Nanobody variants against Micromonospora flavin reductase

Target, flavin reductase from Micromonospora: MPRPHPGSTHVYSRPAWRCRTCGAPWPCQPAKLRLLGEYKKDRLALSMYLGTLLDVAVSEVPADSGENLLERFVSWARPPRRPRY

Starting nanobody, numbered sequentially along the chain: AVQLQASGGGFVQPGGSLRLSCAASGFTNNAGLRGWFRQAPGKEREFVSSIAHSVSLTNYADSVKGRFTISRDNSKNTVYLQMNSLRAEDTATYYCAKEVAVDDNDFKTYWGQGTQVTVSS

In silico complex, binder last:
């Protein structure tokens, strides 16, 4: 499966799933922008990569966080040409 | 030793159906995408479909949407590809694959041996 460039900044950490550069919950905004650029609108390849990360993260992120991990990890990668709002 | 065992290929006429299976064994961590790729002679290997182990997430190549359905049975560590309305262009060796995280920033893809699908009138 296609993978992002390994020398990039703003990569996730495990098991915390926080950005190694800025400390925000990963994916942080800079990571999202980098991934969209690296995959050049190849939504299938990006979705596969993010889906794998989500599947790993569900066993590591605390279950009681109340957070929708599908939205956090995957949904943002459907960049609209027309925003929903 | 980790293994991915693909099966269910065969010869079928156009419009026919086949169901592929991919049984996984020996993996200590089941998280990650499982899926199918295919390669026809003289062509590059191409993505067909994927499914996550833990969450409800599937993906399909445009060329197979509406005709192929991926599913899983986690109690058997097995992933299935139901292929309906088969066409000659679906003729290929089908490989199952499993992607796993091996450390914080690295992933490894495991490949099964292929199963041949031949669609010919």
């Amino acid at each position: 499966m296609p993978r992002p460039h390994p020398g990039s900044t703003h990569v996730y950490s495990r098991p915390a799933w926080r950005c190694r550069t800025c400390g925000a919950p990963w994916p942080c905004q800079p990571a999202k922008l980098r991934l969209l650029g690296e995959y050049k609108k190849d939504r299938l390849a990006l979705s596969m990569y993010l889906g794998t990360l989500l599947d790993v993260a569900v066993s590591e992120v605390p279950a009681d966080s109340g957070e929708n991990l599908l939205e956090r990890f995957v949904s943002w990668a459907r960049p609209p040409r027309r925003p929903r709002y | 030793a980790v293994q991915l065992q693909a099966s269910g290929g065969g010869f079928v006429q156009p419009g026919g159906s086949l169901r592929l299976s991919c049984a996984a064994s020996g993996f200590t961590n089941n998280a990650g995408l499982r899926g199918w790729f295919r390669q026809a002679p003289g062509k590059e290997r191409e993505f067909v479909s994927s499914i996550a182990h833990s969450v409800s997430l599937t993906n399909y190549a445009d060329s197979v949407k509406g005709r192929f359905t991926i599913s899983r049975d986690n109690s058997k560590n097995t992933v299935y590809l139901q292929m309906n309305s088969l066409r000659a262009e679906d003729t290929a060796t089908y490989y199952c694959a499993k992607e796993v995280a091996v450390d914080d920033n690295d992933f490894k893809t495991y490949w099964g041996q292929g199963t041949q699908v031949t669609v010919s009138s």

All structures and binding outcomes here come from computed models of the complex, not from measurements.

1. Following N105L, the target is predicted to be bound about as well as by the starting design, which remains the current lead. In CDR3, N105 only grazes target V11 and Y12, whereas leucine rests against Y12. Binder V55 loses its backbone hydrogen bond to target D55, which may cancel the gain.

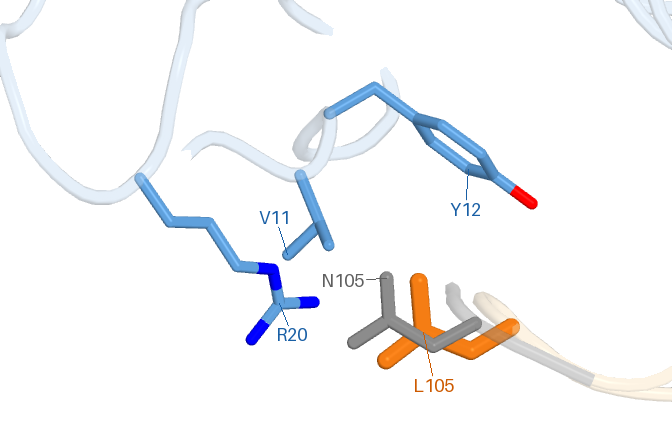
N105L beside target V11, Y12 and R20, with the old side chain gray, the new one orange and target residues blue. Here and below, any dashes link polar atoms that lie close in one sampled model; a bond that most other predictions lack is treated as absent in the text.

2. The V55R variant, modelled with the target, seems a weaker binder than the current lead. This CDR2 valine lies against target L54 and V58 and makes a backbone hydrogen bond to D55. Arginine gives no reliable placement of the binder; a long, charged side chain probably suits this nonpolar patch poorly.

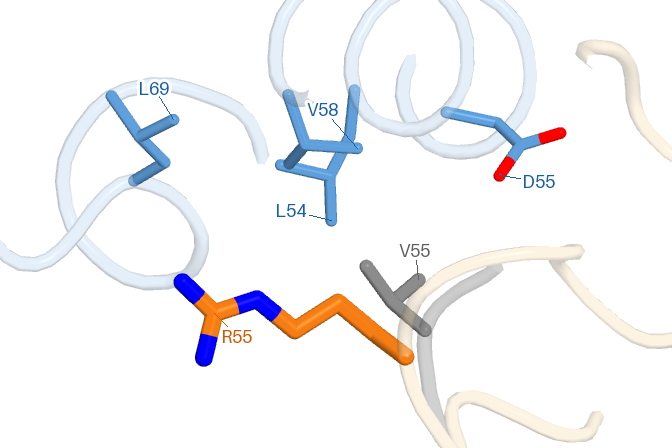
V55R with target L54, D55, V58 and L69.

3. The predicted affinity with A101L exceeds that of the current lead, and the change is kept. In CDR3, alanine scarcely reaches target R14 and V56, while leucine packs against both and against L53. Filling that space with nonpolar surface apparently outweighs the loss of a hydrogen bond from binder S54 to target D55.

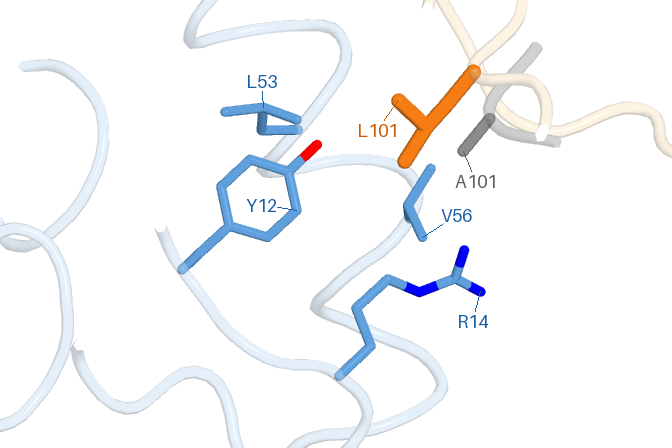
A101L with target Y12, R14, L53 and V56.

4. With V55W in place, the binder is predicted to underperform the current lead. The model finds no convincing pose to replace valine's fit against target L54 and V58. Since tryptophan and arginine both fall short, size may matter here as well as polarity.

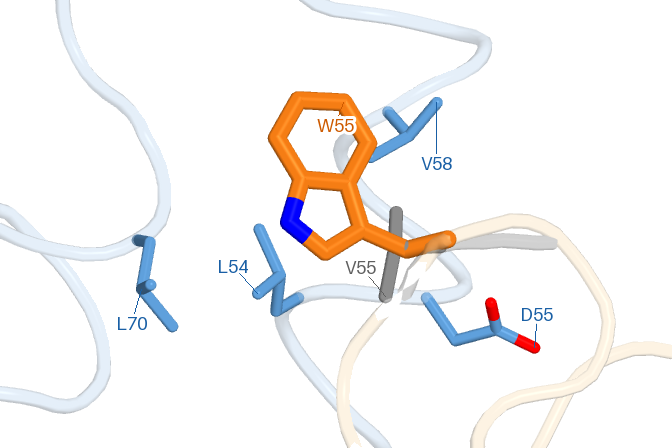
V55W with target L54, D55, V58 and L70.

5. Following H53R, the target is expected to be held less well than by the current lead. Either residue at this CDR2 position makes a backbone hydrogen bond to target D55. Nearby, however, binder V55 loses its own bond to D55 and its contact with target V58, suggesting that arginine unsettles the loop.

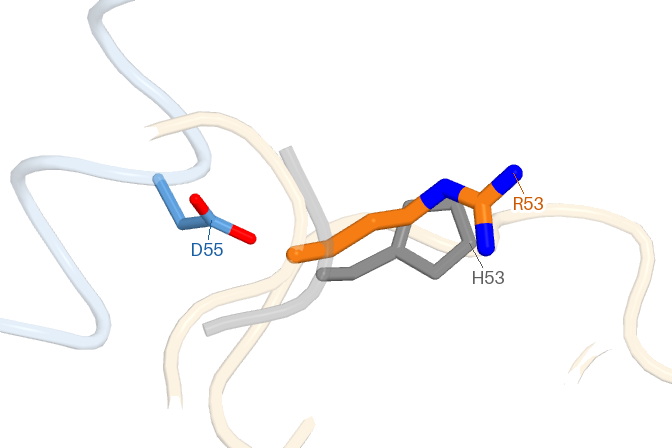
H53R with target D55.

6. Modelled in the complex, L33K looks a far weaker binder than the current lead. L33, in CDR1, covers M48, G51 and T52 on a target helix. Lysine yields no dependable pose, plausibly because it would bury a charge on a largely nonpolar surface.

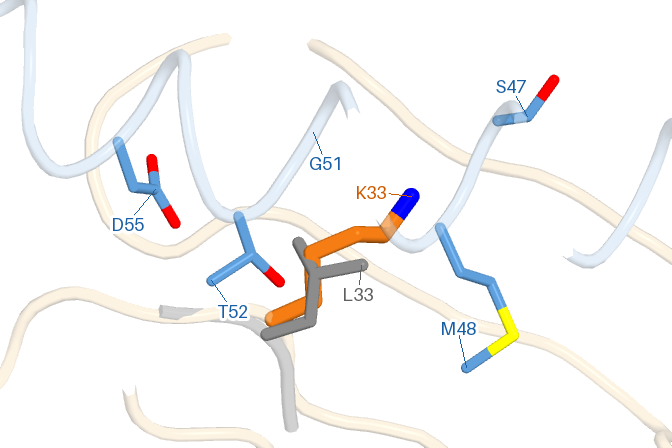
L33K with target S47, M48, G51, T52 and D55.

7. The computed affinity with A31F trails that of the current lead. The CDR1 alanine sits against target V56; phenylalanine lies against D55 and S59 instead, and binder V55 loses its backbone hydrogen bond to target D55. The ring seems too large for alanine's niche.

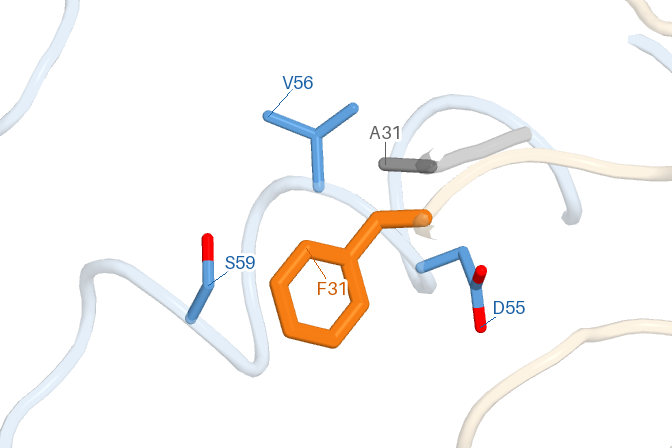
A31F with target D55, V56 and S59.

8. With L33I in place, the binder is predicted to roughly match the current lead, so leucine stays. Isoleucine covers the same target residues, M48, G51 and T52, as one might expect of a similar aliphatic side chain. Binder S54 regains its hydrogen bond to target D55, without evident benefit.

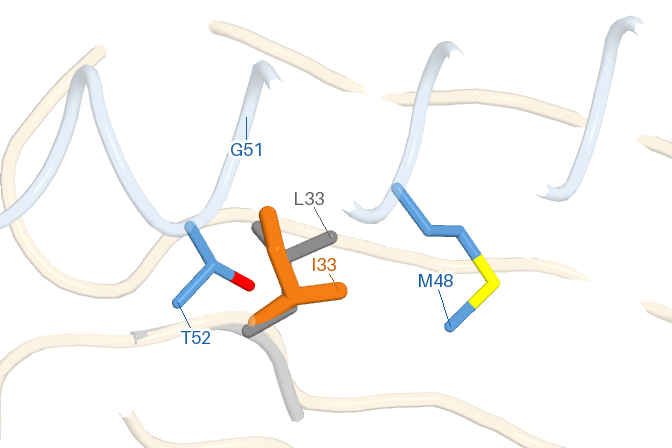
L33I with target M48, G51 and T52.

9. Following S54P, predicted binding falls far below that of the current lead. S54, in CDR2, makes a backbone hydrogen bond to target D55, and with proline no trustworthy pose emerges. Proline lacks an amide hydrogen and restricts the backbone, either of which could disrupt this loop's hold.

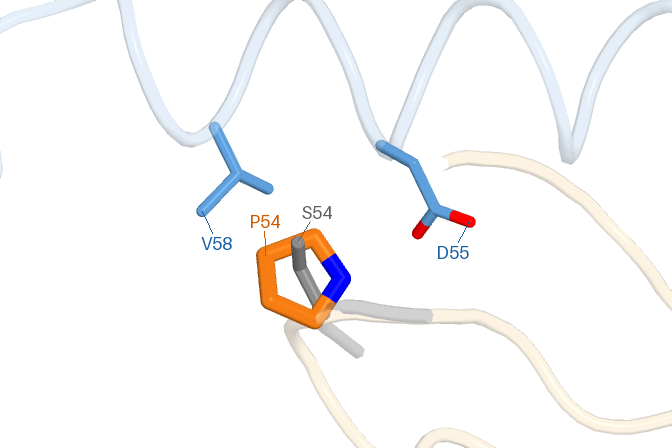
S54P with target D55 and V58.

10. The S54N variant, as modelled, seems a stronger binder and becomes the current lead. Asparagine keeps serine's backbone hydrogen bond to target D55, adds a bond to that residue's main chain, and packs against D55 and V58. Its longer polar side chain appears to extend the existing fit. Binder N105 also gains a hydrogen bond to target Y49.

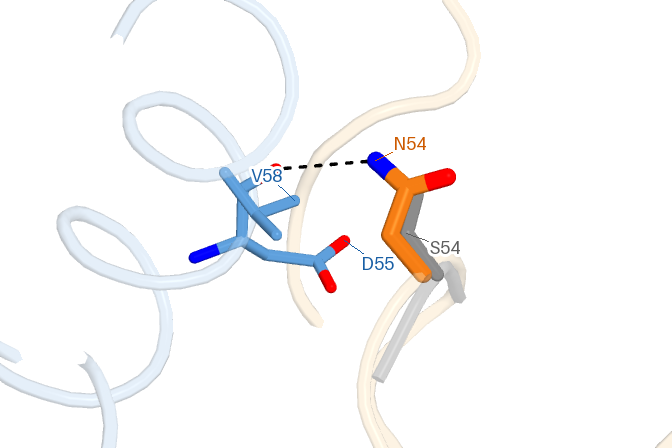
S54N with target D55 and V58.

11. The affinity predicted for E99N exceeds that of the current lead, so it joins A101L/S54N. The CDR3 glutamate touches target M1 and hydrogen-bonds to T52; asparagine simply rests on T52. Binder F37 and N105 gain contacts with target M48 and Y12, respectively. Meanwhile binder L33 loses target T52, binder L57 loses target G51, and binder D104 loses its salt bridge to target R20. This exchange does not clearly explain the gain, though removing a partly buried charge might.

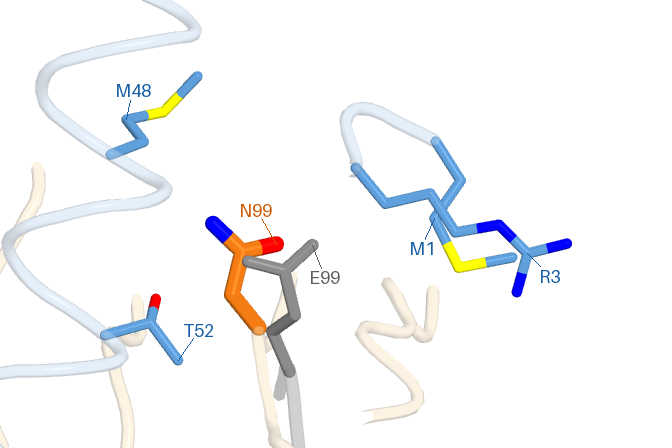
E99N with target M1, R3, M48 and T52.

12. With V102Y in place, the binder is expected to perform about like the current lead, and the change is not kept. This CDR3 valine has no persistent target contact, and tyrosine only brushes target R14. Binder N99 gains a hydrogen bond to target T52, and binder D103 a salt bridge to R14, to no apparent advantage.

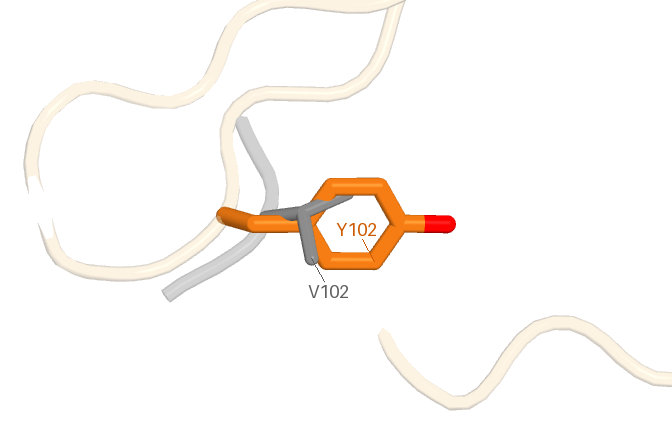
V102Y, with no target residue close enough to be drawn.

13. Following G32R, the target is predicted to be bound far less well than by the current lead. The CDR1 glycine makes a backbone hydrogen bond to target D55, whereas arginine merely skims D55 and V56. Binder A31 comes off target V56, and binder A52 and V55 lose, respectively, packing and a backbone bond with D55. New contacts from binder L57 to target V74, and from binder D104 to target Y12 and R20, do not compensate. The added bulk probably shifts the binder on the helix.

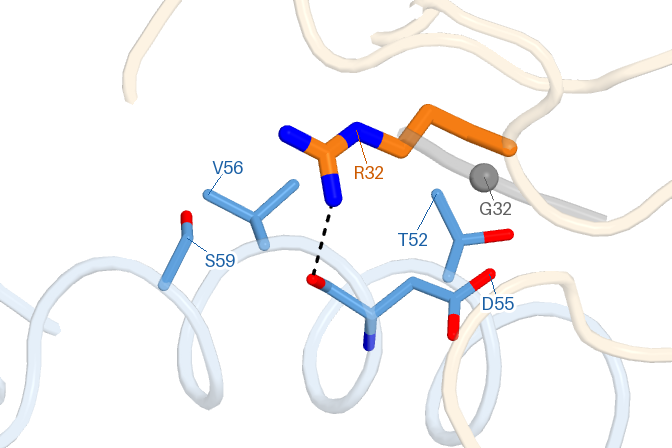
G32R with target T52, D55, V56 and S59.

14. The modelled L33V variant seems about as good a binder as the current lead, which is retained. Leucine now contacts target M48 and G51, while valine contacts G51 and T52. A smaller aliphatic side chain apparently serves as well.

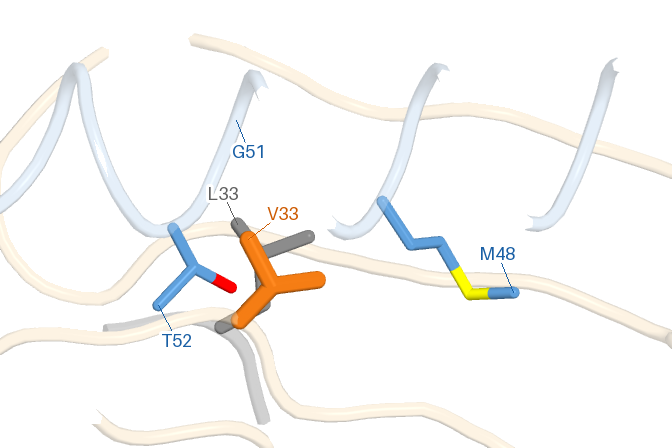
L33V with target M48, G51 and T52.

15. The computed affinity with L33N trails that of the current lead. Asparagine trades leucine's packing on target M48 and G51 for hydrogen bonds to T52 and the M48 backbone. Binder A31 and S50 gain contacts with target D55 and M48, respectively, while binder A52 and N54 lose theirs with target D55 and V58. The new bonds probably fail to repay the cost of burying a polar amide.

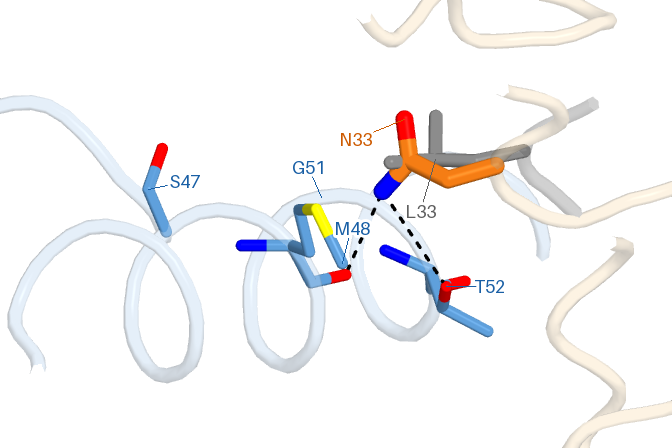
L33N with target S47, M48, G51 and T52.

16. With G32A in place, the binder is predicted to underperform the current lead. The backbone hydrogen bond to target D55 survives, and binder A31 gains contact with that residue. However, binder L33, F47 and N99 lose their packing on target G51, M48 and T52, respectively. Taken with round 13, this suggests that even a methyl group hinders close approach.

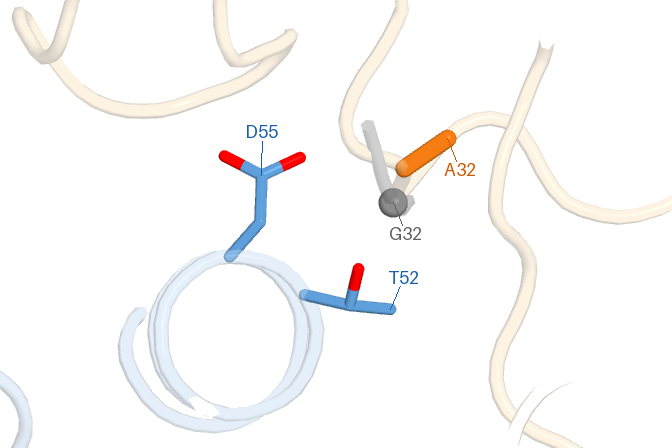
G32A with target T52 and D55.

The best design overall carries S54N/E99N/A101L and is predicted to bind far better than the start, with a confidently modelled interface.

Final sequence: AVQLQASGGGFVQPGGSLRLSCAASGFTNNAGLRGWFRQAPGKEREFVSSIAHNVSLTNYADSVKGRFTISRDNSKNTVYLQMNSLRAEDTATYYCAKNVLVDDNDFKTYWGQGTQVTVSS

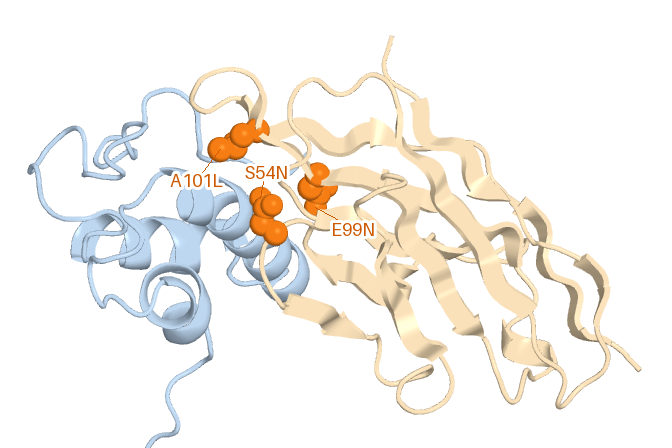
The whole final complex, with the target pale blue, the binder pale orange and the S54N/E99N/A101L side chains as orange spheres.

The predictions favor a binder that lies closely along the target's helical surface from L44 to V58. Target D55 is the polar anchor, taking backbone hydrogen bonds from binder G32, H53, N54 and V55. Among the residues tried, the models prefer alanine at binder position 31, glycine at 32, histidine at 53, asparagine at 54 and compact valine at 55.

Around that anchor, they favor an aliphatic side chain at binder position 33 over target G51, with framework F37 and F47 against target M48. In CDR3 they prefer neutral asparagine at 99 against target T52, and leucine at 101 against target Y12, L53 and V56. Binder D106 pairs with target R3, and binder F107 covers the target's N-terminus, Y49 and T52, though neither position is varied here.

The changes to avoid in the binder, on these predictions, are added bulk at 31, 32 or 55, charged or polar residues at 33, arginine at 53 and proline at 54. Tyrosine at 102 and leucine at 105 appear tolerated but bring no predicted gain.